# Mutational analysis of a nanobody designed against a Toprim domain-containing protein

## Sequences and binding site

Target, a Toprim domain-containing protein from Aneurinibacillus: MGKVIIVEGKTDKKRLEKVIAEPVEIICTHGTLSTGKLEDIYHRTGDCDVYIFVDEDASGKKLRSQLKHEFPNAYHLYTRRSYTEIARTPYEYLMKILRDAHIEVNEAVIL

Starting nanobody (VHH): QVQLQESGGGLVQAGGSLRLSCAASGTISSDAIMGWYRQAPGKERELVASIFDDGATVYADSVKGRFTISRDNAKNTVYLQMNSLKPEDTAVYYCAVINFPQNRGSEFYTYWGQGTQVTVSS

Co-folded model of the target and the binder:
């Protein structure tokens, strides 16, 4: 059974790819969600477990609300409000978030 | 292929300092993570410090505030400045590079050096 993480941008995707140690498709929304983009994301998620991991700023909260409507069974991942953005979240903390969500992490960077 | 050569190890008294260097050659991705690991006799290898391509660092709790990792991308070299050394820091120290293949998300390869001995006497 596959896993999909929906993030805001390419920088977020690249940071997560360095610390994830299992096959996970990471989809970038790149701003406003159109009907066509949502259909594309929906088809790419299939029977996968869906995780929503967006920034804790105004645009991220709006995006999370839209995605929550479209993926009511999705898991929600959050960084600390003090970090606000995935791009500013320490790698140790990103790994903790992923590990707590049962996503395998690259133990070489913490082992 | 990535080849790693550590240097800078040796014998030092407790409270002393050493600086380890590791020169990397071969195909090193621009987003590679570089790091230092150590293994004491009878123990498993453990992370000491790692440094990401964007300059972010991770340290083992046992070395925070005493050790500093840095990298020189022009020389493909990673450094470990070890201050306030303790006898429990005695180990073989290994350089490591974690490469990420292009366009392959969670896939990575780890390359190891031969190791350099650090011995801290009381």
């Amino acid at each position: 059974m596959g896993k999909v993480i929906i993030v805001e941008g390419k920088t977020d995707k690249k940071r997560l790819e360095k610390v994830i140690a299992e096959p996970v498709e990471i989809i970038c929304t790149h701003g406003t969600l159109s009907t066509g983009k949502l259909e594309d994301i929906y088809h790419r998620t299939g029977d996968c477990d869906v995780y929503i991991f967006v920034d804790e700023d105004a645009s991220g909260k709006k995006l999370r609300s839209q995605l929550k409507h479209e993926f009511p069974n999705a898991y929600h991942l959050y960084t600390r409000r003090s970090y606000t953005e995935i791009a500013r979240t320490p790698y140790e903390y990103l790994m903790k978030i992923l590990r707590d969500a049962h996503i395998e992490v690259n133990e070489a960077v913490i082992l | 292929q990535v080849q790693l050569q550590e240097s800078g190890g040796g014998l030092v008294q407790a409270g002393g300092s050493l600086r380890l260097s590791c020169a990397a050659s071969g195909t090193i991705s621009s987003d590679a993570i570089m790091g230092w690991y150590r293994q004491a006799p009878g123990k498993e290898r453990e992370l000491v410090a790692s440094i990401f391509d964007d300059g972010a660092t991770v340290y083992a709790d046992s070395v925070k505030g005493r050790f500093t990792i840095s990298r020189d991308n022009a020389k493909n070299t990673v450094y470990l400045q070890m201050n306030s050394l303790k006898p429990e820091d005695t180990a073989v120290y290994y350089c490591a590079v974690i490469n990420f293949p292009q366009n392959r998300g969670s896939e990575f390869y780890t390359y190891w050096g031969q190791g350099t001995q650090v011995t801290v006497s009381s």

The site on the target comprises a charged helical stretch (K14, R15, E17, K18), the following loop and strand (I20 to I26), a helical patch at Y91 and E92, and a largely hydrophobic segment from N106 to L111. In the starting design, the binder's CDR2 faces R15, K18, Y91, E92 and V109, while CDR3 reaches K18, the loop, N106 and A108. Binder framework residues Y37 and L47 hydrogen-bond to the target backbone at A108 and L111, respectively.

None of these binders has been made or assayed, and all structures and binding effects are computed. Residues are numbered sequentially along each chain, without an antibody numbering scheme. Each variant is compared with its parent, the best design up to that point.

## CDR1, CDR2 and the surroundings of target K18

The pair D31Y and D54N is predicted to weaken affinity for the target. In the parent, D31 of CDR1 only grazes target K18, whereas D54 of CDR2 forms a salt bridge with target R15. The variant cannot be placed reliably on the target. Removing negative charge beside a basic helix is a plausible cause, although the effects of the two mutations cannot be separated.

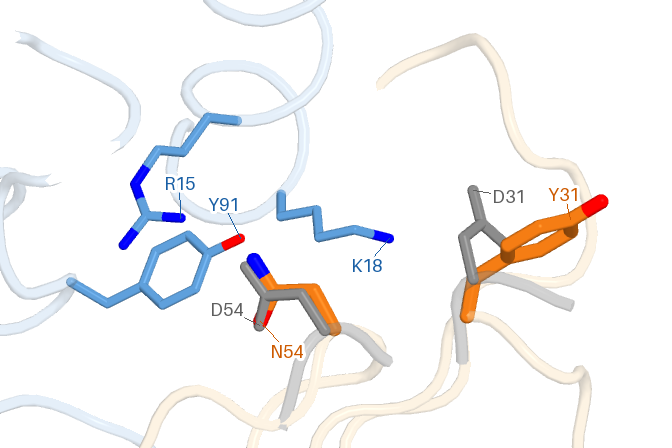
D54N and D31Y near target R15, K18 and Y91, with old side chains in gray, new ones in orange and target residues in blue. Each close-up shows one of several predicted models, with close polar atoms joined by dashes; the text goes by what most predictions agree on, which may be fewer bonds.

Once F52M and F100M are made, the binder is expected to grip the target far more loosely than the parent does. Binder F52 lies against target K18, Y91 and V109, and F100 of CDR3 also meets K18. Methionine is hydrophobic but lacks a flat, rigid face, which may matter for enclosing the aliphatic stem of the lysine. No dependable model of the new contacts emerges.

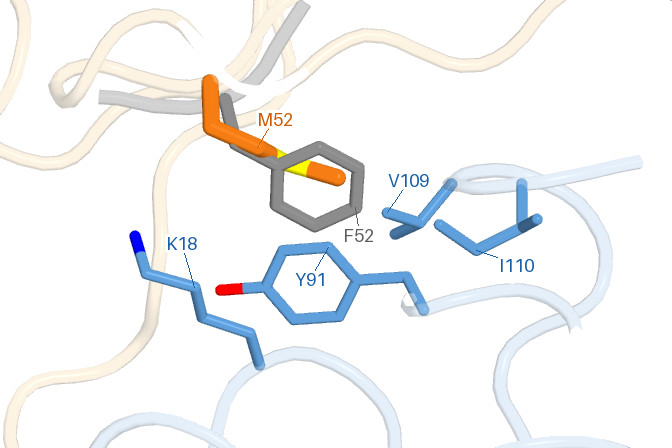
F52M beside target K18, Y91, V109 and I110.

Modeling suggests that D53Y with A56W greatly loosens binding. The parent's D53 forms a salt bridge with target K18, and its small A56 rests on target Y91. The variant has no well-defined binding position. Loss of the charge pair, crowding of Y91 by tryptophan, or both could be responsible.

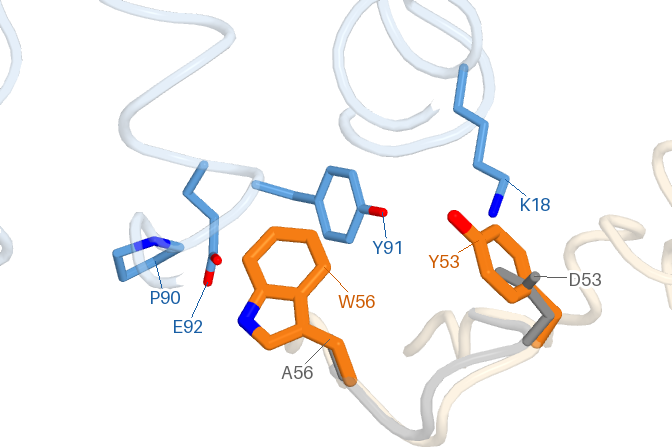
A56W and D53Y overlaid on the parent's pose, with target K18, P90, Y91 and E92.

For D31L with S50G, predicted affinity falls. Both original residues are marginal contacts, D31 with target K18 and S50 of CDR2 with target V109, and the variant's placement is uncertain. Such light contacts do not explain the loss well, though reduced charge attraction or a more flexible CDR2 might contribute.

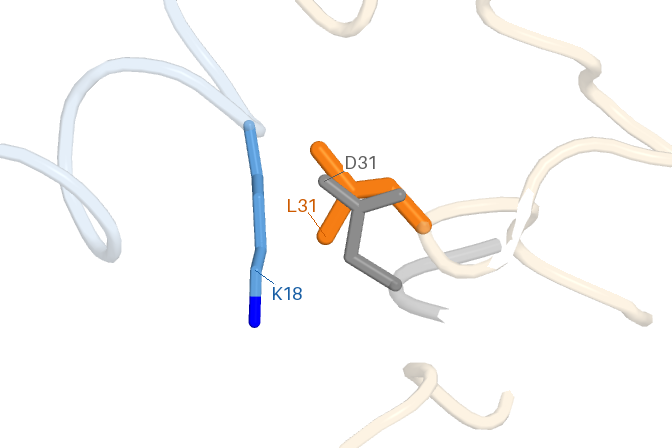
D31L next to target K18.

## CDR3 and the target segment from N106 to L111

With F108L in place, the binder is expected to hold the target less tightly. The parent's F108, in CDR3, sits against target A21 and N106, linking two parts of the site that are distant in sequence. The leucine variant yields no reliable complex. Because this is a single mutation, it suggests that hydrophobicity alone is insufficient and that the ring's reach or shape matters.

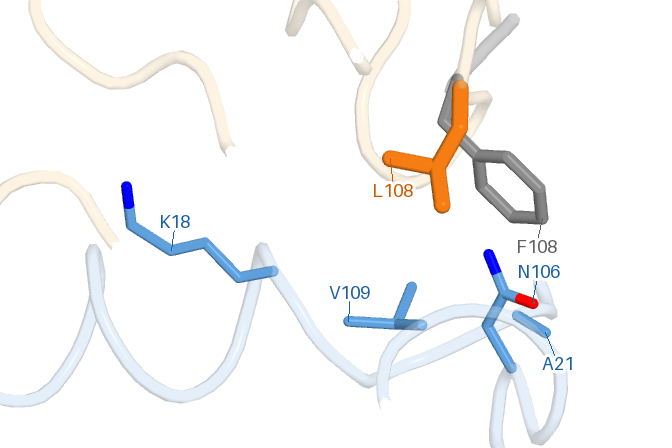
F108L among target K18, A21, N106 and V109.

The calculations indicate that F100K together with F108A loosens binding. These mutations remove the ring beside target K18 and the ring against A21 and N106, and the binder's orientation becomes uncertain. Lysine brings a like charge close to K18, and alanine is probably too short to replace F108, so either could contribute.

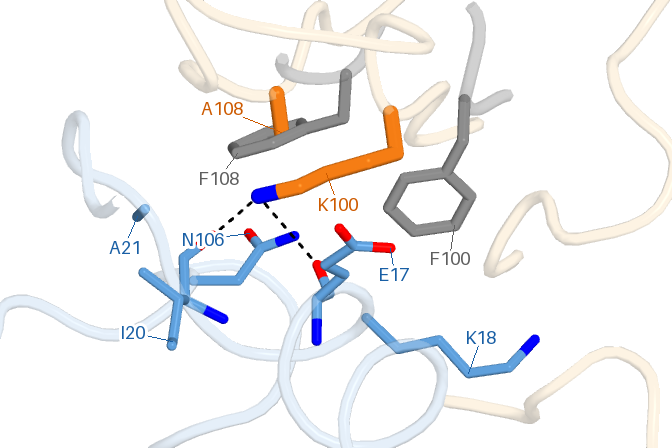
F100K and F108A with target E17, K18, I20, A21 and N106.

S50D alone sharply reduces predicted affinity. The parent's serine makes only light contact with target V109, yet the aspartate variant finds no convincing fit. Position 50 faces a hydrophobic stretch, where a carboxylate would probably shed water without gaining a compensating partner. A lightly contacting position can therefore still be restrictive.

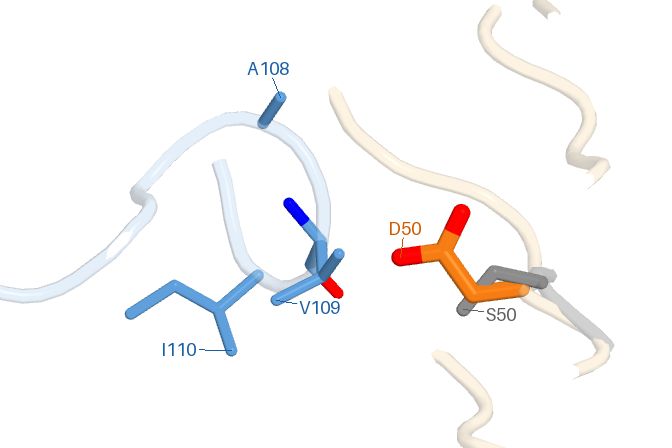
S50D superimposed on the parent's pose, near target A108, V109 and I110.

Once G105I and S106G are introduced, the binder is predicted to grip the target more tightly. G105 of CDR3 merely brushes target E17, whereas I105 settles against E17, I20, V24 and I26. G106 gives up the serine's close contact with I20 and E22 and its hydrogen bond to the E22 backbone. Elsewhere, binder I33 gains contact with target K18. The new hydrophobic burial plausibly outweighs the lost bond, and this variant becomes the parent.

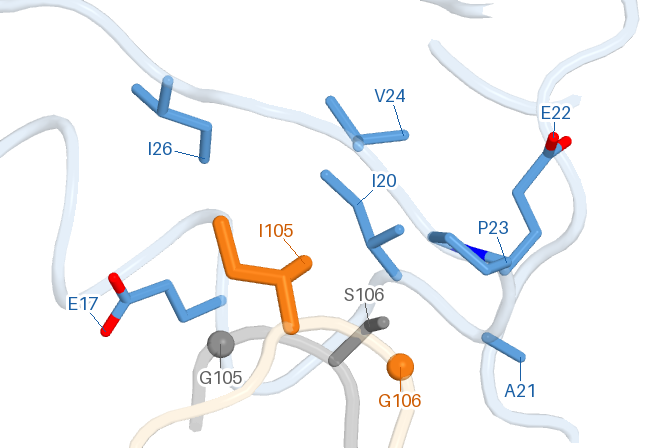
G105I and S106G beside target E17, I20 to V24, and I26.

The modeled complex suggests that I105K with G106M loosens binding relative to this new parent. K105 makes no persistent target contact, while M106 takes over E17, I20, V24 and I26 and also meets E22. Binder I33 loses its contact with target K18. Covering the same patch from the adjacent position appears not to be equivalent, perhaps because CDR3 must rearrange to do so.

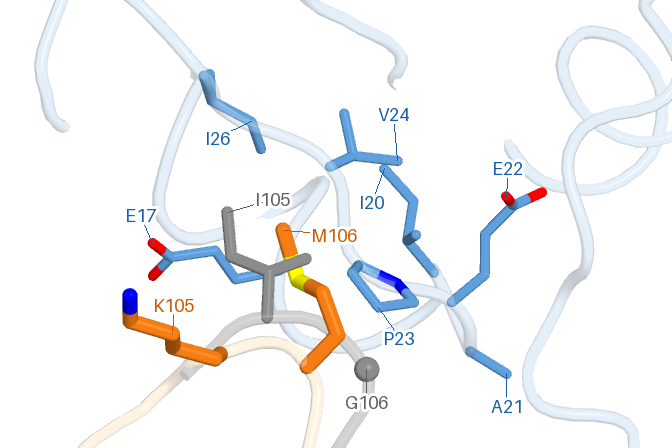
G106M and I105K beside target E17, I20 to V24, and I26.

## CDR2 at target Y91 and the flanking CDR3 contacts

Combining F52M with D53G is predicted to weaken affinity severely. The parent's F52 contacts target K18, Y91 and V109, and D53 pairs with the charge of K18. The variant has no trustworthy bound arrangement. It probably compromises both nonpolar and electrostatic recognition of the same lysine, but neither mutation is isolated.

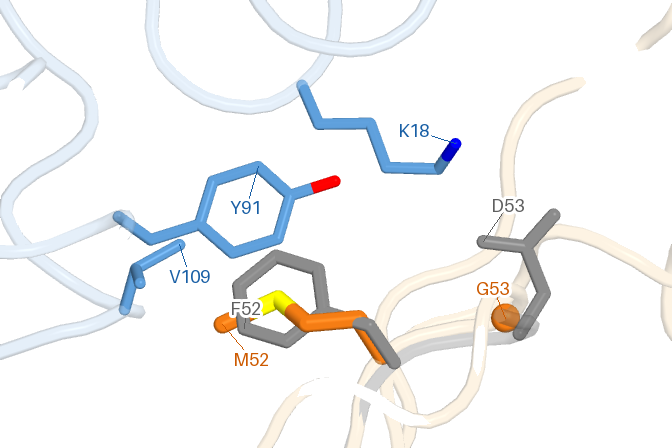
F52M and D53G overlaid on the parent's pose, with target K18, Y91 and V109.

After I98T and I105F, the expected grip is far looser than the parent's. I98 of CDR3 lightly touches target N106, A108 and V109, while I105 occupies the patch formed by E17, I20, V24 and I26. The new contacts cannot be assigned with confidence. Phenylalanine may fit that patch poorly, or threonine may be too polar for the surroundings of position 98.

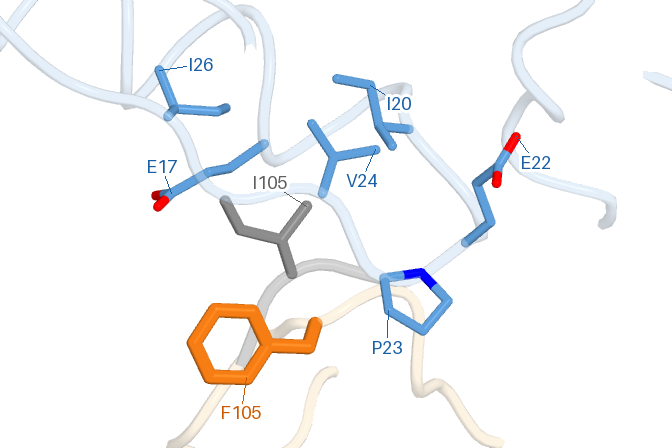
I105F with target E17, I20, E22, P23, V24 and I26.

Modeling points to much looser binding for F52L with D53S. The ring against target K18, Y91 and V109 is again removed along with the salt bridge to K18, and the complex is poorly defined. A branched hydrophobe and a neutral hydroxyl apparently cannot stand in for the aromatic and acidic pair.

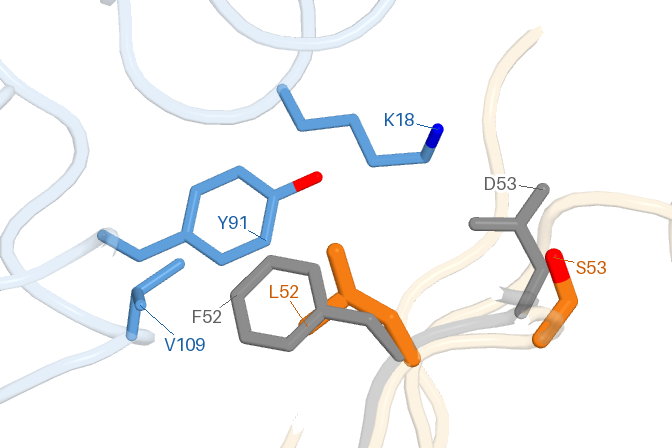
F52L and D53S superimposed on the parent's pose, with target K18, Y91 and V109.

F52D with T110M lowers predicted affinity. D52 forms salt bridges with target R15 and K18 and both touches and hydrogen-bonds to Y91, but lacks the ring's contact with V109. Binder M110, in CDR3, reaches target A108, where threonine has no lasting contact. Meanwhile, binder D54 switches from R15 to K14, and A56 and V58 lose contact with Y91 and E92, respectively. The added charge pairs seem not to repay the disturbed packing along CDR2.

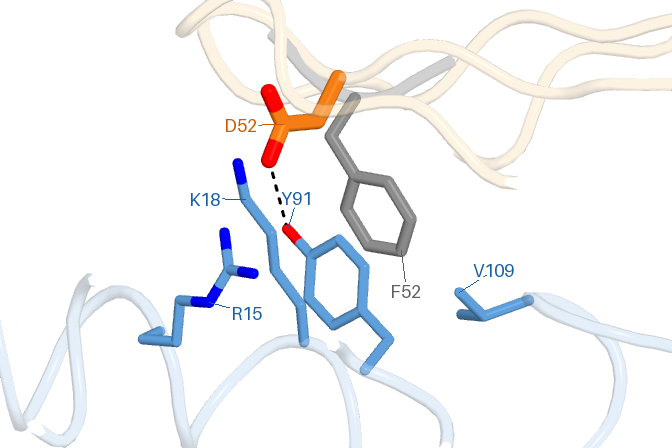
F52D among target R15, K18, Y91 and V109.

Once A56G and V58I are made, the binder is expected to hold the target more firmly. V58 contacts only target E92, whereas the larger I58 lies against Y91, E92 and I110. G56 keeps just a glancing contact with Y91, and binder D54 now rests against that tyrosine and hydrogen-bonds to it. Binder I98 gains contact with target V109, while L47 loses its packing against L111. Less bulk at 56 and more at 58 may let CDR2 seat more closely around Y91. Both mutations are carried forward.

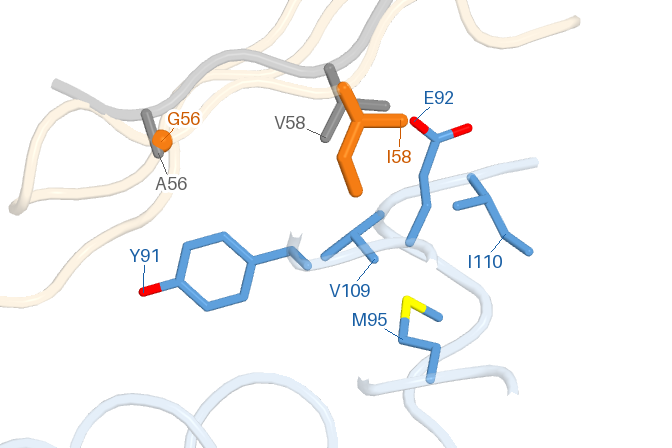
V58I and A56G with target Y91, E92, M95, V109 and I110.

## The ends of CDR2 and the middle of CDR3

The modeled complex suggests that Y59R with F100Q loosens binding. Neither tyrosine nor arginine at CDR2 position 59 engages the target consistently. Q100 exchanges the ring's contact with target K18 for a hydrogen bond to the E17 backbone, and binder I105 loses V24. New contacts form between binder I33 and target V109, between binder F108 and target K18, and between the backbones of binder G106 and target I20. These apparently fail to compensate for the lost packing.

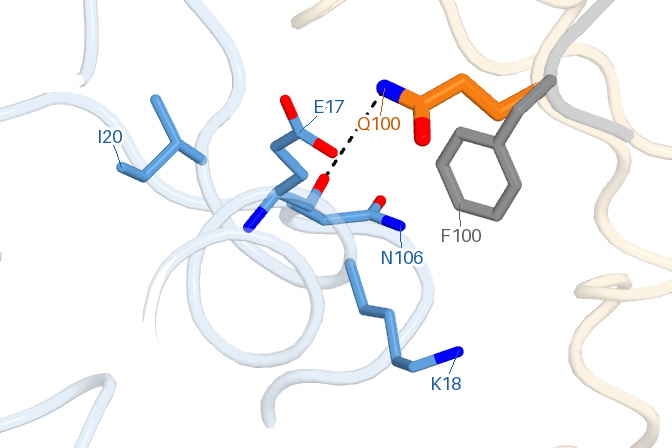
F100Q near target E17, K18, I20 and N106.

Y59W on its own improves predicted affinity. The tyrosine has no stable target contact, and the tryptophan only skims target E92, so direct contacts do not account for the gain. An effect on the local structure of the binder is possible but unestablished. This variant becomes the parent.

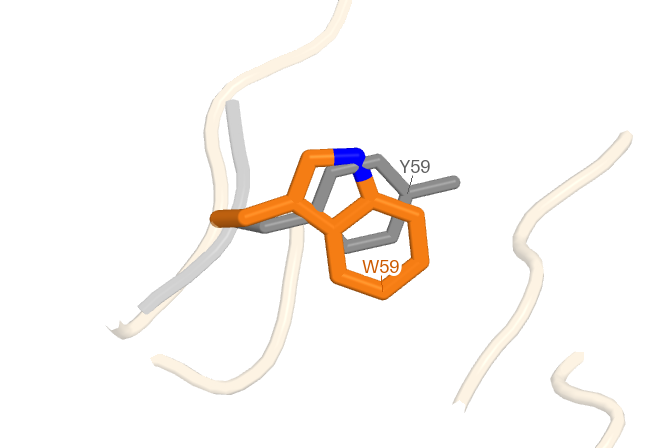
Y59W, with no target residue close enough to be drawn.

With G106H, the binder is predicted to grip more loosely than the parent does. Glycine lies lightly along target I20, A21 and E22, whereas histidine presses against E22 and P23. At the same time, binder I105 loses I20 and I26, and I33 loses K18. As in the variant containing G106M, a large side chain here seems to gain its own contacts at the expense of position 105.

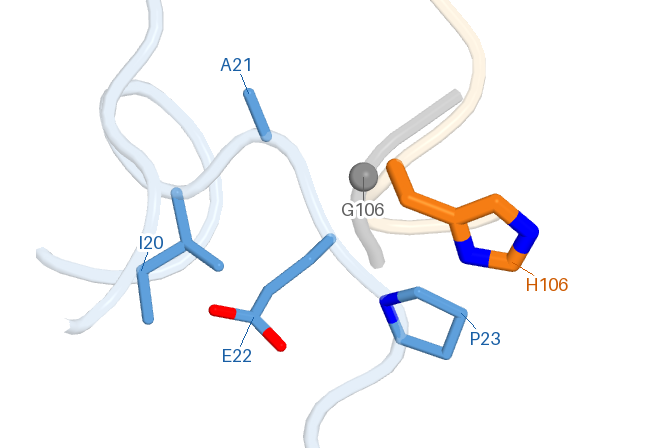
G106H beside target I20, A21, E22 and P23.

According to the modeled complex, S50V with F100P loosens binding. In the current parent, S50 hydrogen-bonds to the backbone of target V109, while valine has no hydroxyl and makes only a faint contact. P100 loses the ring's contact with K18 and finds no steady replacement. Binder I33 also loses K18, and both F52 and I58 lose V109. Either mutation could underlie this wider loss of packing.

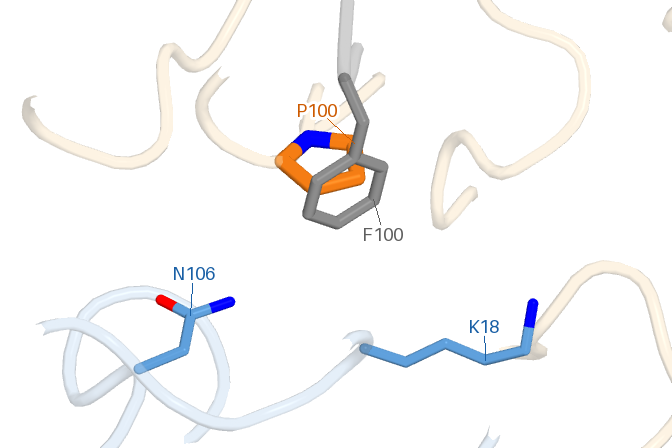
F100P near target K18 and N106.

The single mutation F100H weakens computed affinity. Histidine lies against target E17 instead of K18. Binder D54 gains a salt bridge to K18 and F108 also comes into contact with it, but I33 loses that lysine and I105 loses V24 and I26. The result suggests that a polar ring is a poor substitute for phenylalanine, which may both cover K18 and help position the rest of CDR3.

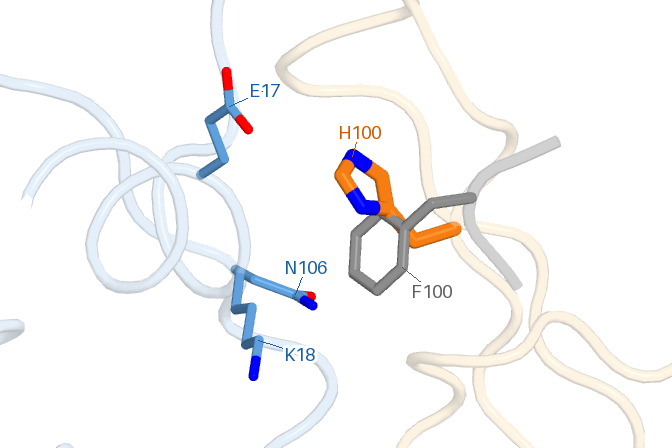
F100H near target E17, K18 and N106.

## The complete interface

The best design overall is the Y59W variant, which differs from the start by A56G, V58I, Y59W, G105I and S106G. It is predicted to bind far better than the starting nanobody, and its interface is modeled with confidence.

Final nanobody: QVQLQESGGGLVQAGGSLRLSCAASGTISSDAIMGWYRQAPGKERELVASIFDDGGTIWADSVKGRFTISRDNAKNTVYLQMNSLKPEDTAVYYCAVINFPQNRIGEFYTYWGQGTQVTVSS

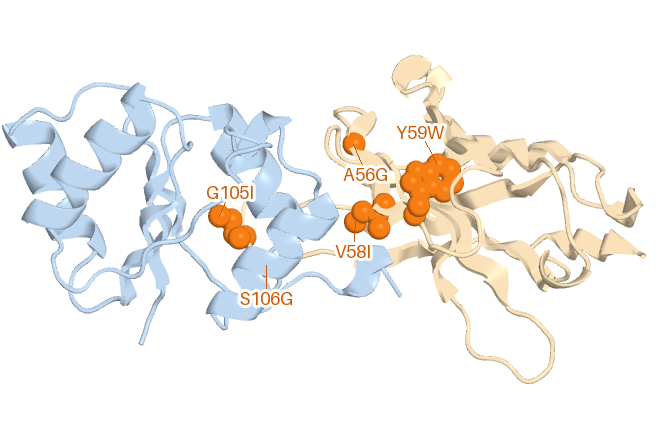
The whole final complex, with the target in pale blue, the binder in pale orange and side chains that differ from the start as orange spheres.

## What the target wants from a binder

At the target's basic helix, the predictions favor nonpolar packing combined with acidic partners. Binder I33, F52 and F100 surround target K18, D53 pairs with its charge, and D54 pairs with R15 while hydrogen-bonding to Y91. F52 also reaches V19, Y91 and V109. A single mutation supports the preference for phenylalanine at 100, whereas the evidence for positions 52 to 54 comes from paired mutations.

In CDR3, the models favor isoleucine at 105 against target E17, I20, V24 and I26, with glycine at 106 and phenylalanine at 108 spanning A21 and N106. Around target Y91, they favor glycine at 56 together with isoleucine at 58. Tryptophan at 59 is also preferred, for reasons the contacts leave open. Target A108 to L111 is met by binder Y37, L47, I58 and I98, with Y37 and the small, neutral S50 supplying hydrogen bonds to its backbone.

The predictions disfavor an acid at 50, leucine at 108 and a bulky residue at 106, as well as combinations that replace F52 or F100, remove the CDR2 acids or substitute I105. They also argue against adding salt bridges or hydrogen bonds at the cost of packing against target K18, Y91, V109 or the hydrophobic patch at I20, V24 and I26.